The site on this chitin-binding type-3 domain-containing protein is made mostly of loops, with exposed backbone, mixed charges and scattered hydrophobic side chains. An antibody has to cover the nonpolar patches while finding partners for the polar groups it takes away from water. Every structure and binding effect described here is computed, and none has been tested experimentally.

The target sequence is: MSGDPMAALASAIYLARLQLETLADTDDKRLRASGLYPEWAPGDHRQGERYNARDQTWECFSDYDNAVYPDIRPGEAAWYTFNRPLHGTSPETARPFVPVQGAHDLYRAGEYMIWTDGGMYRCLRDTNFSPEDSPADWEITE

The starting Fv is: VH: QVQLVESGAEVKKPGSSVKVSCKASGGIDDRDSISWVRQAPGRGLEWMGRFDPNKDEANYAQNFPGRVTITADKSTSTVYMELRSLTSDDTAVYYCARRDFRFIFDVWGQGTMVTVSS VL: AIRMTQSPSTLSASVGDRVTITCRASQTVLLNLAWYQQKPGKAPKLLIYDASTLQSGVPSRFSGSGSGTEFTLTISSLQPDDFATYYCQQDIINSPATFGQGTRLEIK

Predicted structure:
Amino acid sequence: MSGDPMAALASAIYLARLQLETLADTDDKRLRASGLYPEWAPGDHRQGERYNARDQTWECFSDYDNAVYPDIRPGEAAWYTFNRPLHGTSPETARPFVPVQGAHDLYRAGEYMIWTDGGMYRCLRDTNFSPEDSPADWEITE
Amino acid sequence: QVQLVESGAEVKKPGSSVKVSCKASGGIDDRDSISWVRQAPGRGLEWMGRFDPNKDEANYAQNFPGRVTITADKSTSTVYMELRSLTSDDTAVYYCARRDFRFIFDVWGQGTMVTVSS
Amino acid sequence: AIRMTQSPSTLSASVGDRVTITCRASQTVLLNLAWYQQKPGKAPKLLIYDASTLQSGVPSRFSGSGSGTEFTLTISSLQPDDFATYYCQQDIINSPATFGQGTRLEIK
Repeated sequence: MSGDPMAALASAIYLARLQLETLADTDDKRLRASGLYPEWAPGDHRQGERYNARDQTWECFSDYDNAVYPDIRPGEAAWYTFNRPLHGTSPETARPFVPVQGAHDLYRAGEYMIWTDGGMYRCLRDTNFSPEDSPADWEITE
Repeated sequence: QVQLVESGAEVKKPGSSVKVSCKASGGIDDRDSISWVRQAPGRGLEWMGRFDPNKDEANYAQNFPGRVTITADKSTSTVYMELRSLTSDDTAVYYCARRDFRFIFDVWGQGTMVTVSS
Repeated sequence: AIRMTQSPSTLSASVGDRVTITCRASQTVLLNLAWYQQKPGKAPKLLIYDASTLQSGVPSRFSGSGSGTEFTLTISSLQPDDFATYYCQQDIINSPATFGQGTRLEIK
């Protein structure tokens, strides 16, 4: 194989991503290692694939080919069709709130997010509601 | 542990109204909604509308324009469905069903038979 | 409103058969798809929600799959208790809930 430093780096990243799929078996662990996931790009995506976009890490839950809609990105209304956001269970893995679309992307008790007021919130019981719609489901943390 | 108990069967004349009640034995949670679904004899299920306690609002299917009113009495944990201007096509079993925070209809009432005949 | 179309409308099968019922939505419903079983004179019973999640107490021979606009209910080995009518149903946020027209599963 090439002694090219760039080829060696690409190989190392590839191997690290393979290990990530084995070692990170919770959303929290995946979020802690999220820098290893690729940035989302237009094209073919398969179930189980994970990638970064719009200050979130996403998991593809249904195969899709984005070539028909090359300008549509994760985090827009059409993209919730195929992706769920990962939810962290610690302050360090909190991500901006993503409106819940169904049972597959509920916030679970113990999960953290950053609300639109900039505050960090912990989920107290499984919910599809925001802190504005159901304040009792959430606890603001310092 | 929620049980939904509906009011008894009714026989109505064309042009009249019917009001069916649905009592939630465990109370109505702010995060759950109560839907009304009907089924004509030998036919499929047809969603009519729902009451959302969180917003104190009702929402209706388009195929009952102006004929359906869904209300609630939170003090008695009872939701009502009123269907007006009845015709023989409205002969059906009327179910209430809880839609929980997971978007599923996991609890159903026993059904209320409404018969519309001359 | 989102139209839900099931196929077939009637299905004849024998005990032990593998049975597949399909449901197509007129637009994407994400994973927000439930399956119900109904026997004559009874209220519908929830089998599967979120496209593939089995409701508590439902036998493991039932399974669901699909996403977006195409969904299937599969019974891996048909039992006598499984002869009934099956409905798919969608309920996405801010849209009226709708049911498929039903599939009547009959003994052959």

Numbering runs sequentially along each chain. Antibody residues carry VH or VL, and all others belong to the target. Each design is compared with the template, the best design up to that point, which is initially the starting Fv.

Following VH Phe103Tyr, the complex is predicted to be less stable. The original CDR-H3 ring rests against Gly102 and Asn128, and the variant has no reliable pose. Ring packing against glycine can be close, so the added hydroxyl may lack either room or a partner.

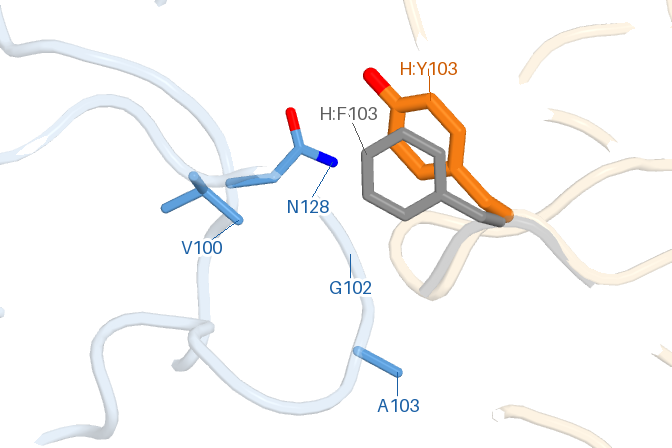
VH Phe103Tyr is overlaid on the template pose near Gly102 and Asn128, with the old side chain gray, the new one orange and target residues blue. These views use one predicted model apiece and draw its polar contacts as dashes; the text counts only contacts that most of the models share.

For VH Arg31Ser/Phe103Leu with VL Asn32Ser, the bottom line is much poorer predicted binding. In the template, VH Arg31 of CDR-H1 lies against Phe129 and the like-charged Arg125, hydrogen bonds to the Asp126 backbone and forms a salt bridge with Asp137. VL Asn32 hydrogen bonds to the Gln101 backbone. Shortening both while removing the CDR-H3 ring leaves no dependable pose, and the blame cannot be apportioned.

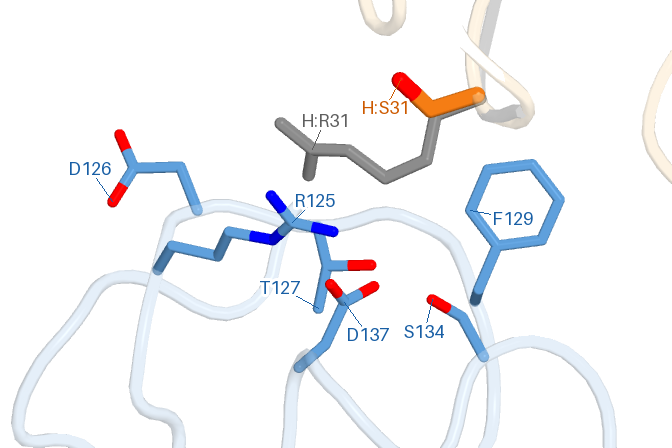
VH Arg31Ser is overlaid on the template pose beside Arg125, Asp126, Phe129 and Asp137.

The design with VH Arg31Ala/Asn54Met/Phe101Trp is a far weaker predicted hit than the template. Its placement is uncertain, but alanine cannot form a salt bridge, and methionine lacks the amide with which VH Asn54 of CDR-H2 can bond to the Asp133 backbone. Tryptophan also adds bulk where VH Phe101 meets Leu106 and Asp126 and makes a main-chain hydrogen bond to Asn128. Any of these could contribute.

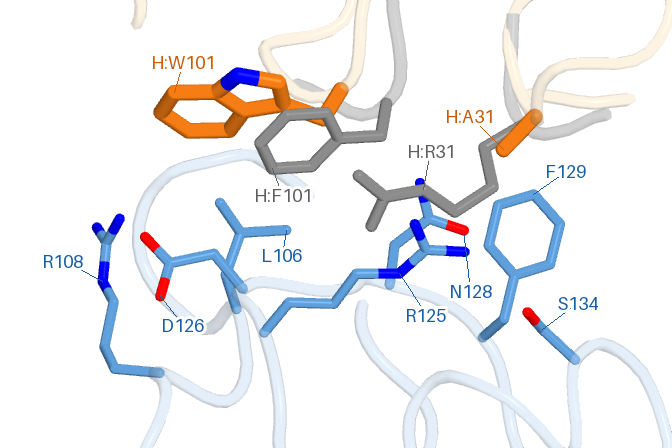
VH Phe101Trp and VH Arg31Ala are overlaid on the template pose near Leu106, Arg125, Asp126 and Phe129.

The VH Arg31Lys substitution compromises predicted affinity. No convincing pose emerges even though the positive charge is kept. I infer that charge is only part of the requirement: arginine's flat guanidinium can lie against neighboring side chains and donate hydrogen bonds in several directions, which lysine's amine imitates poorly.

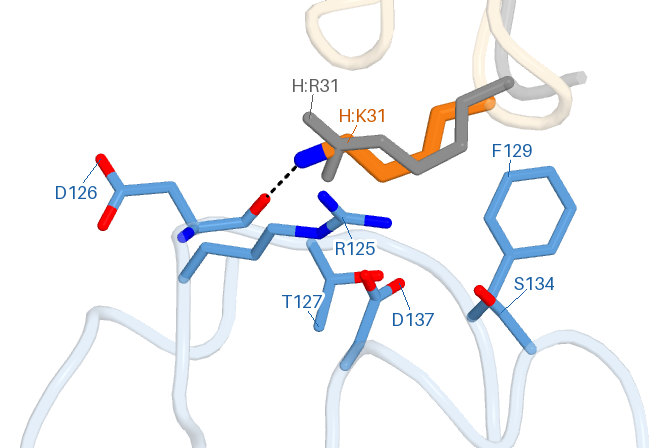
VH Arg31Lys is shown with Arg125, Asp126, Phe129 and Asp137.

With VH Phe101Glu and VL Ile93Val included, the binder is expected to underperform the template badly. Glutamate would replace the ring beside Leu106 with a negative charge close to Asp126, while valine shortens the CDR-L3 side chain that leans on Gln101. The charge looks the likelier culprit, but the substitutions come together and the pose is unresolved.

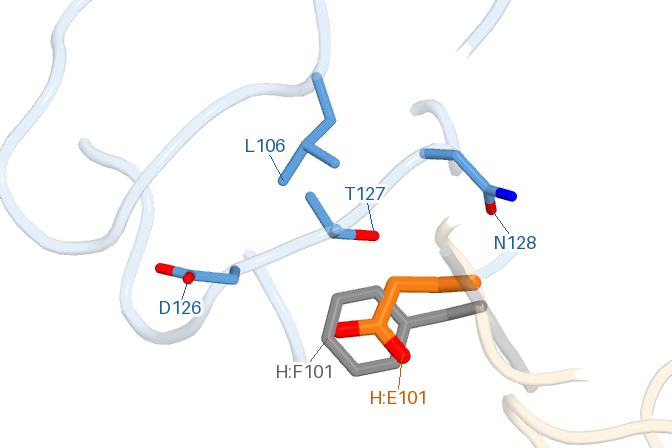
VH Phe101Glu is shown with Leu106, Asp126 and Asn128.

Following VH Arg31Glu/Asn54Asp with VL Asp50Ser, the modeled complex is far less stable. It cannot be placed with confidence, though in the template geometry the new VH carboxylates would face Asp137 and Asp133, inviting repulsion. Serine also shortens VL Asp50 of CDR-L2, which sits against Ala103 and His104 and hydrogen bonds to the latter's backbone.

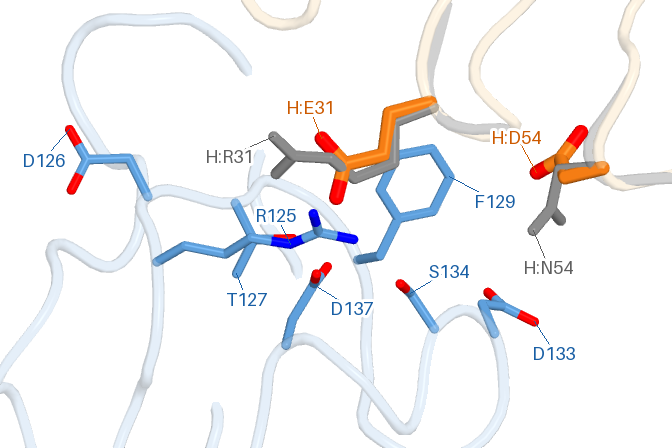
VH Arg31Glu and VH Asn54Asp are overlaid on the template pose near Arg125, Phe129, Asp133 and Asp137.

For VH Arg102Lys, the bottom line is poorer predicted binding. This CDR-H3 arginine only grazes Ala103 and Leu106, yet the lysine variant has no well-defined pose. Such light contacts do not explain the loss, and the starting Fv remains the template.

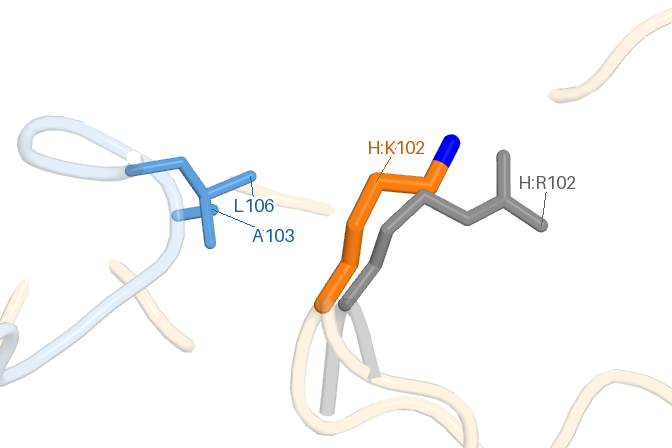
VH Arg102Lys is shown with Ala103 and Leu106.

The design with VH Ser33Gly/Asp100Asn and VL Ile93Arg is a stronger predicted hit, and becomes the template. Neither VH position touches the target consistently, before or after. VL Arg93 trades isoleucine's packing on Gln101 for hydrogen bonds to the Val100 and Asn128 backbones and the Asn128 side chain, while VH Asp29 gains a salt bridge with Arg125. A long donor spanning separate target loops suits this polar surface, although this design alone cannot give it the credit.

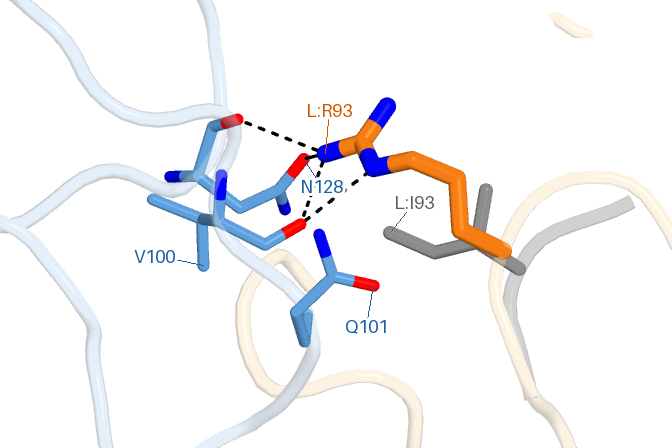
VL Ile93Arg is shown with Val100, Gln101 and Asn128.

The VL Asn32Thr substitution lowers predicted affinity. Threonine lies against Gly102 but gives up the hydrogen bond to the Gln101 backbone. VL Arg93 picks up packing on Gln101, yet VL Leu30 loses it, and VL Asp50 loses its packing and backbone bond at His104. The shorter, branched side chain seems to unsettle the fit along this whole loop.

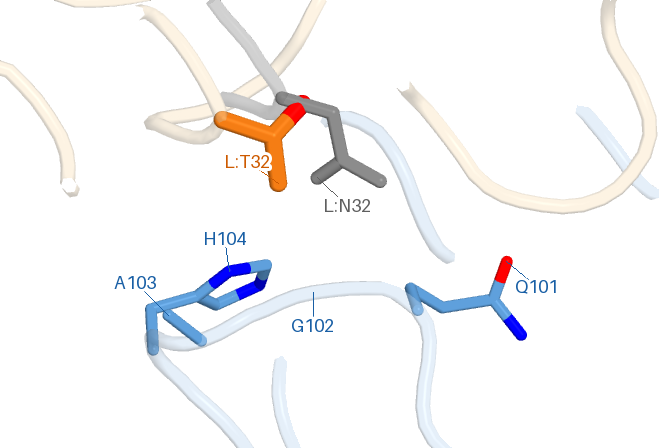
VL Asn32Thr is shown along the target loop from Gln101 to His104.

With VH Asp56Gly/Arg102Pro and VL Leu30Gly included, the binder is expected to underperform the template. VH position 56 stays clear of the target, the proline meets Asn128 where arginine met Ala103, and VL Gly30 gives up packing on Thr81 and Gln101, merely brushing Tyr80 and Thr81. VH Lys55 and VL Arg93 gain salt bridges with Asp133, and VL Ile92 reaches Tyr80. However, VH Phe101 loses its bond to Asn128, and VL Arg93 its bonds to Val100 and the Asn128 side chain. Proline may distort CDR-H3, but its effect is not isolated.

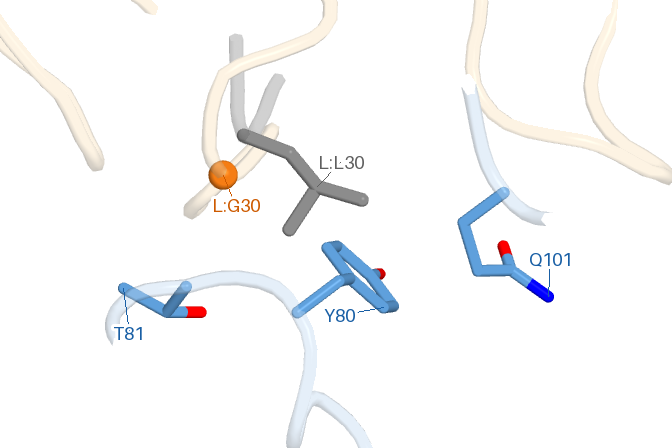
VL Leu30Gly is shown with Tyr80, Thr81 and Gln101.

Following VH Arg31Asn, the complex is predicted to be far less stable, and no trustworthy pose remains. In this template the arginine also lies against Ser134 and Asp137. Asparagine can donate hydrogen bonds but is short and neutral. Taken with the lysine result, this suggests that reach, charge and the guanidinium shape are needed together.

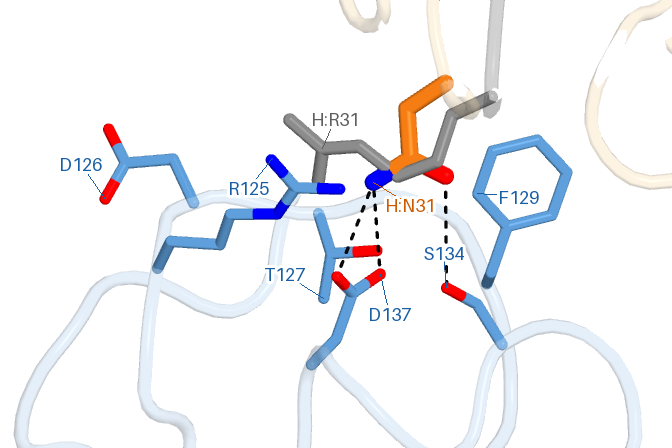
VH Arg31Asn is shown with Arg125, Asp126, Phe129, Ser134 and Asp137.

For VH Phe101Tyr with VL Leu30Gly, the bottom line is improved predicted binding, and both pass into the template. Tyrosine keeps the packing on Leu106 and Asp126 and the main-chain bond to Asn128, with no new bond evident for its hydroxyl. VL Gly30 again sheds leucine's packing, and the salt bridge from VH Asp29 to Arg125 disappears. The contacts do not account for the gain, but the leucine is evidently dispensable here.

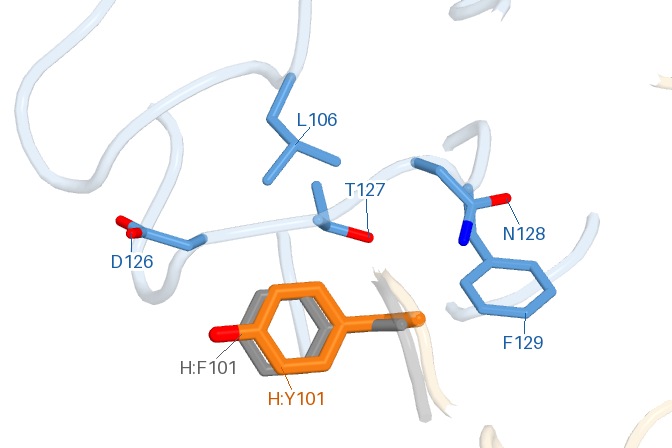
VH Phe101Tyr is shown with Leu106, Asp126 and Asn128.

The design with VH Phe105Leu is a stronger predicted hit, and takes over as the template. Neither side chain makes lasting contact with the target, but VH Asp29 recovers its salt bridge with Arg125. The benefit is presumably indirect, perhaps through packing at the base of CDR-H3 that adjusts how the loops are presented.

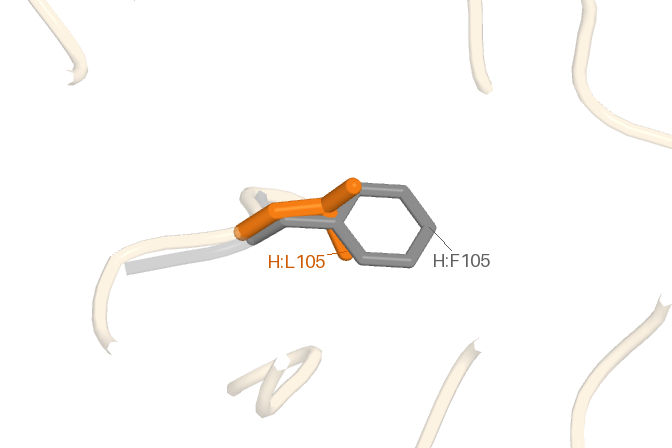
VH Phe105Leu is shown with no target residue near enough to draw.

The VH Tyr101His and VL Leu31Ile substitutions together sharply compromise predicted affinity. Histidine keeps tyrosine's contacts, and isoleucine still sits against Phe61 and His104. VH Arg102 gains packing on Leu106 and a salt bridge with Asp126, but approaches the like-charged Arg108. Meanwhile VL Tyr49 loses Ala103, and VL Asp50 loses its bond to the His104 side chain. Either the smaller, more polar ring or the altered branching could spoil the fit while keeping the same neighbors.

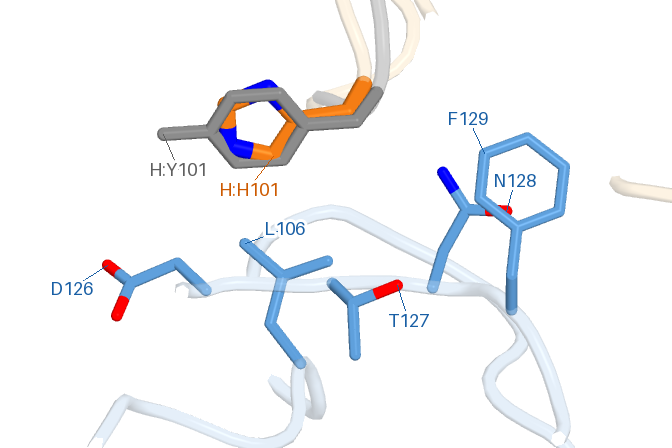
VH Tyr101His is shown with Leu106, Asp126 and Asn128.

With VL Gly30Ala included, the binder is expected to track the template closely, so glycine stays. The methyl group reaches Phe61 and Thr81, and VH Arg31 gains packing on Asp137, but VL Thr28 loses its hydrogen bond to Thr81. These small changes appear to cancel.

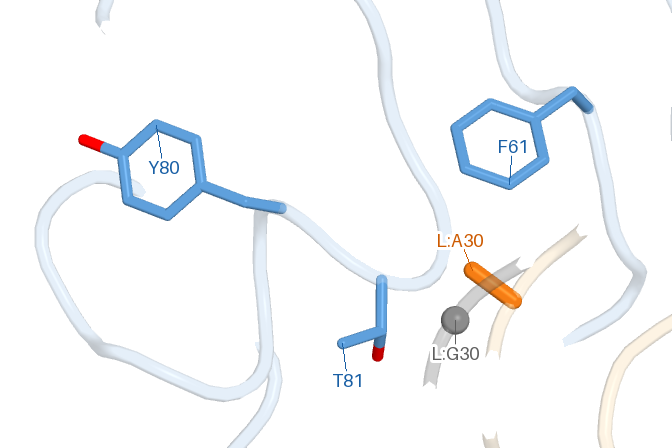
VL Gly30Ala is shown with Phe61, Tyr80 and Thr81.

Following VL Arg93Ile, the modeled complex is far less stable. This reversion restores packing on Gln101 at the cost of the hydrogen bonds to Val100 and Asn128. VL Asn32 gains a bond to the Ala103 backbone, but VL Tyr49 loses Ala103 and VL Asp50 its bond to the His104 side chain. Because the substitution stands alone, it shows that the arginine matters in this background, probably because a hydrocarbon cannot satisfy those polar groups.

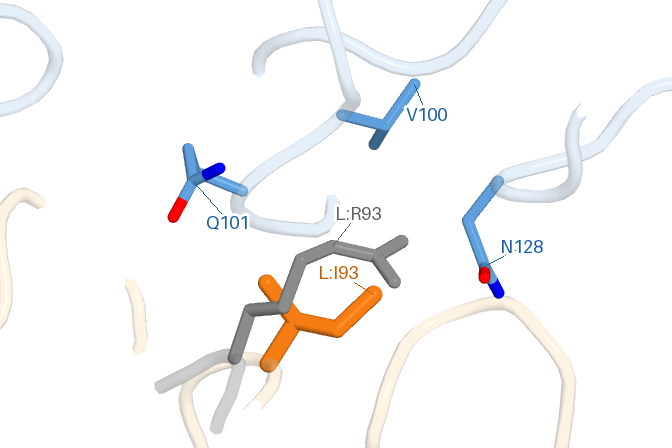
VL Arg93Ile is shown with Val100, Gln101 and Asn128.

The best design overall carries VH Ser33Gly/Asp100Asn/Phe101Tyr/Phe105Leu and VL Leu30Gly/Ile93Arg. It is predicted to bind far better than the starting Fv, with moderate confidence in the modeled interface.

Its sequence is: VH: QVQLVESGAEVKKPGSSVKVSCKASGGIDDRDGISWVRQAPGRGLEWMGRFDPNKDEANYAQNFPGRVTITADKSTSTVYMELRSLTSDDTAVYYCARRNYRFILDVWGQGTMVTVSS VL: AIRMTQSPSTLSASVGDRVTITCRASQTVGLNLAWYQQKPGKAPKLLIYDASTLQSGVPSRFSGSGSGTEFTLTISSLQPDDFATYYCQQDIRNSPATFGQGTRLEIK

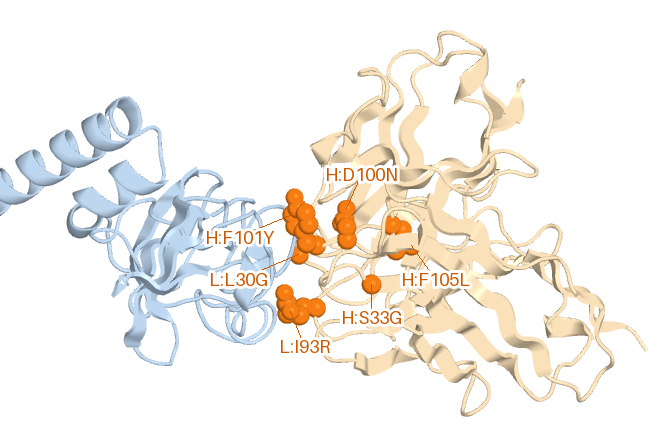
The final complex is shown with the target pale blue, the binder pale orange and the side chains that differ from the start as orange spheres.

The predictions favor arginine at VH 31, reaching the Asp126 backbone and Asp137, and at VL 93, linking Val100 with Asn128. In the model, VH Asp29 and VH Asp30 pair with nearby Arg125. CDR-H3 does best with phenylalanine at VH 103 against Gly102 and Asn128, arginine at VH 102, and tyrosine or phenylalanine at VH 101 against Leu106. Away from the target, leucine is preferred to phenylalanine at VH 105.

On the VL side, the predictions favor VL Asn32 bonding to the Gln101 backbone, while VL position 30 can be glycine or alanine. VL Leu31 and VL Asp50 flank His104 and look worth keeping, as does VH Asn54, though each was changed only in combination. The things to avoid are lysine as a stand-in for either VH arginine tested, a hydroxyl on VH Phe103, hydrophobic packing in place of the VL Arg93 hydrogen bonds and, more tentatively, new carboxylates facing Asp126, Asp133 or Asp137.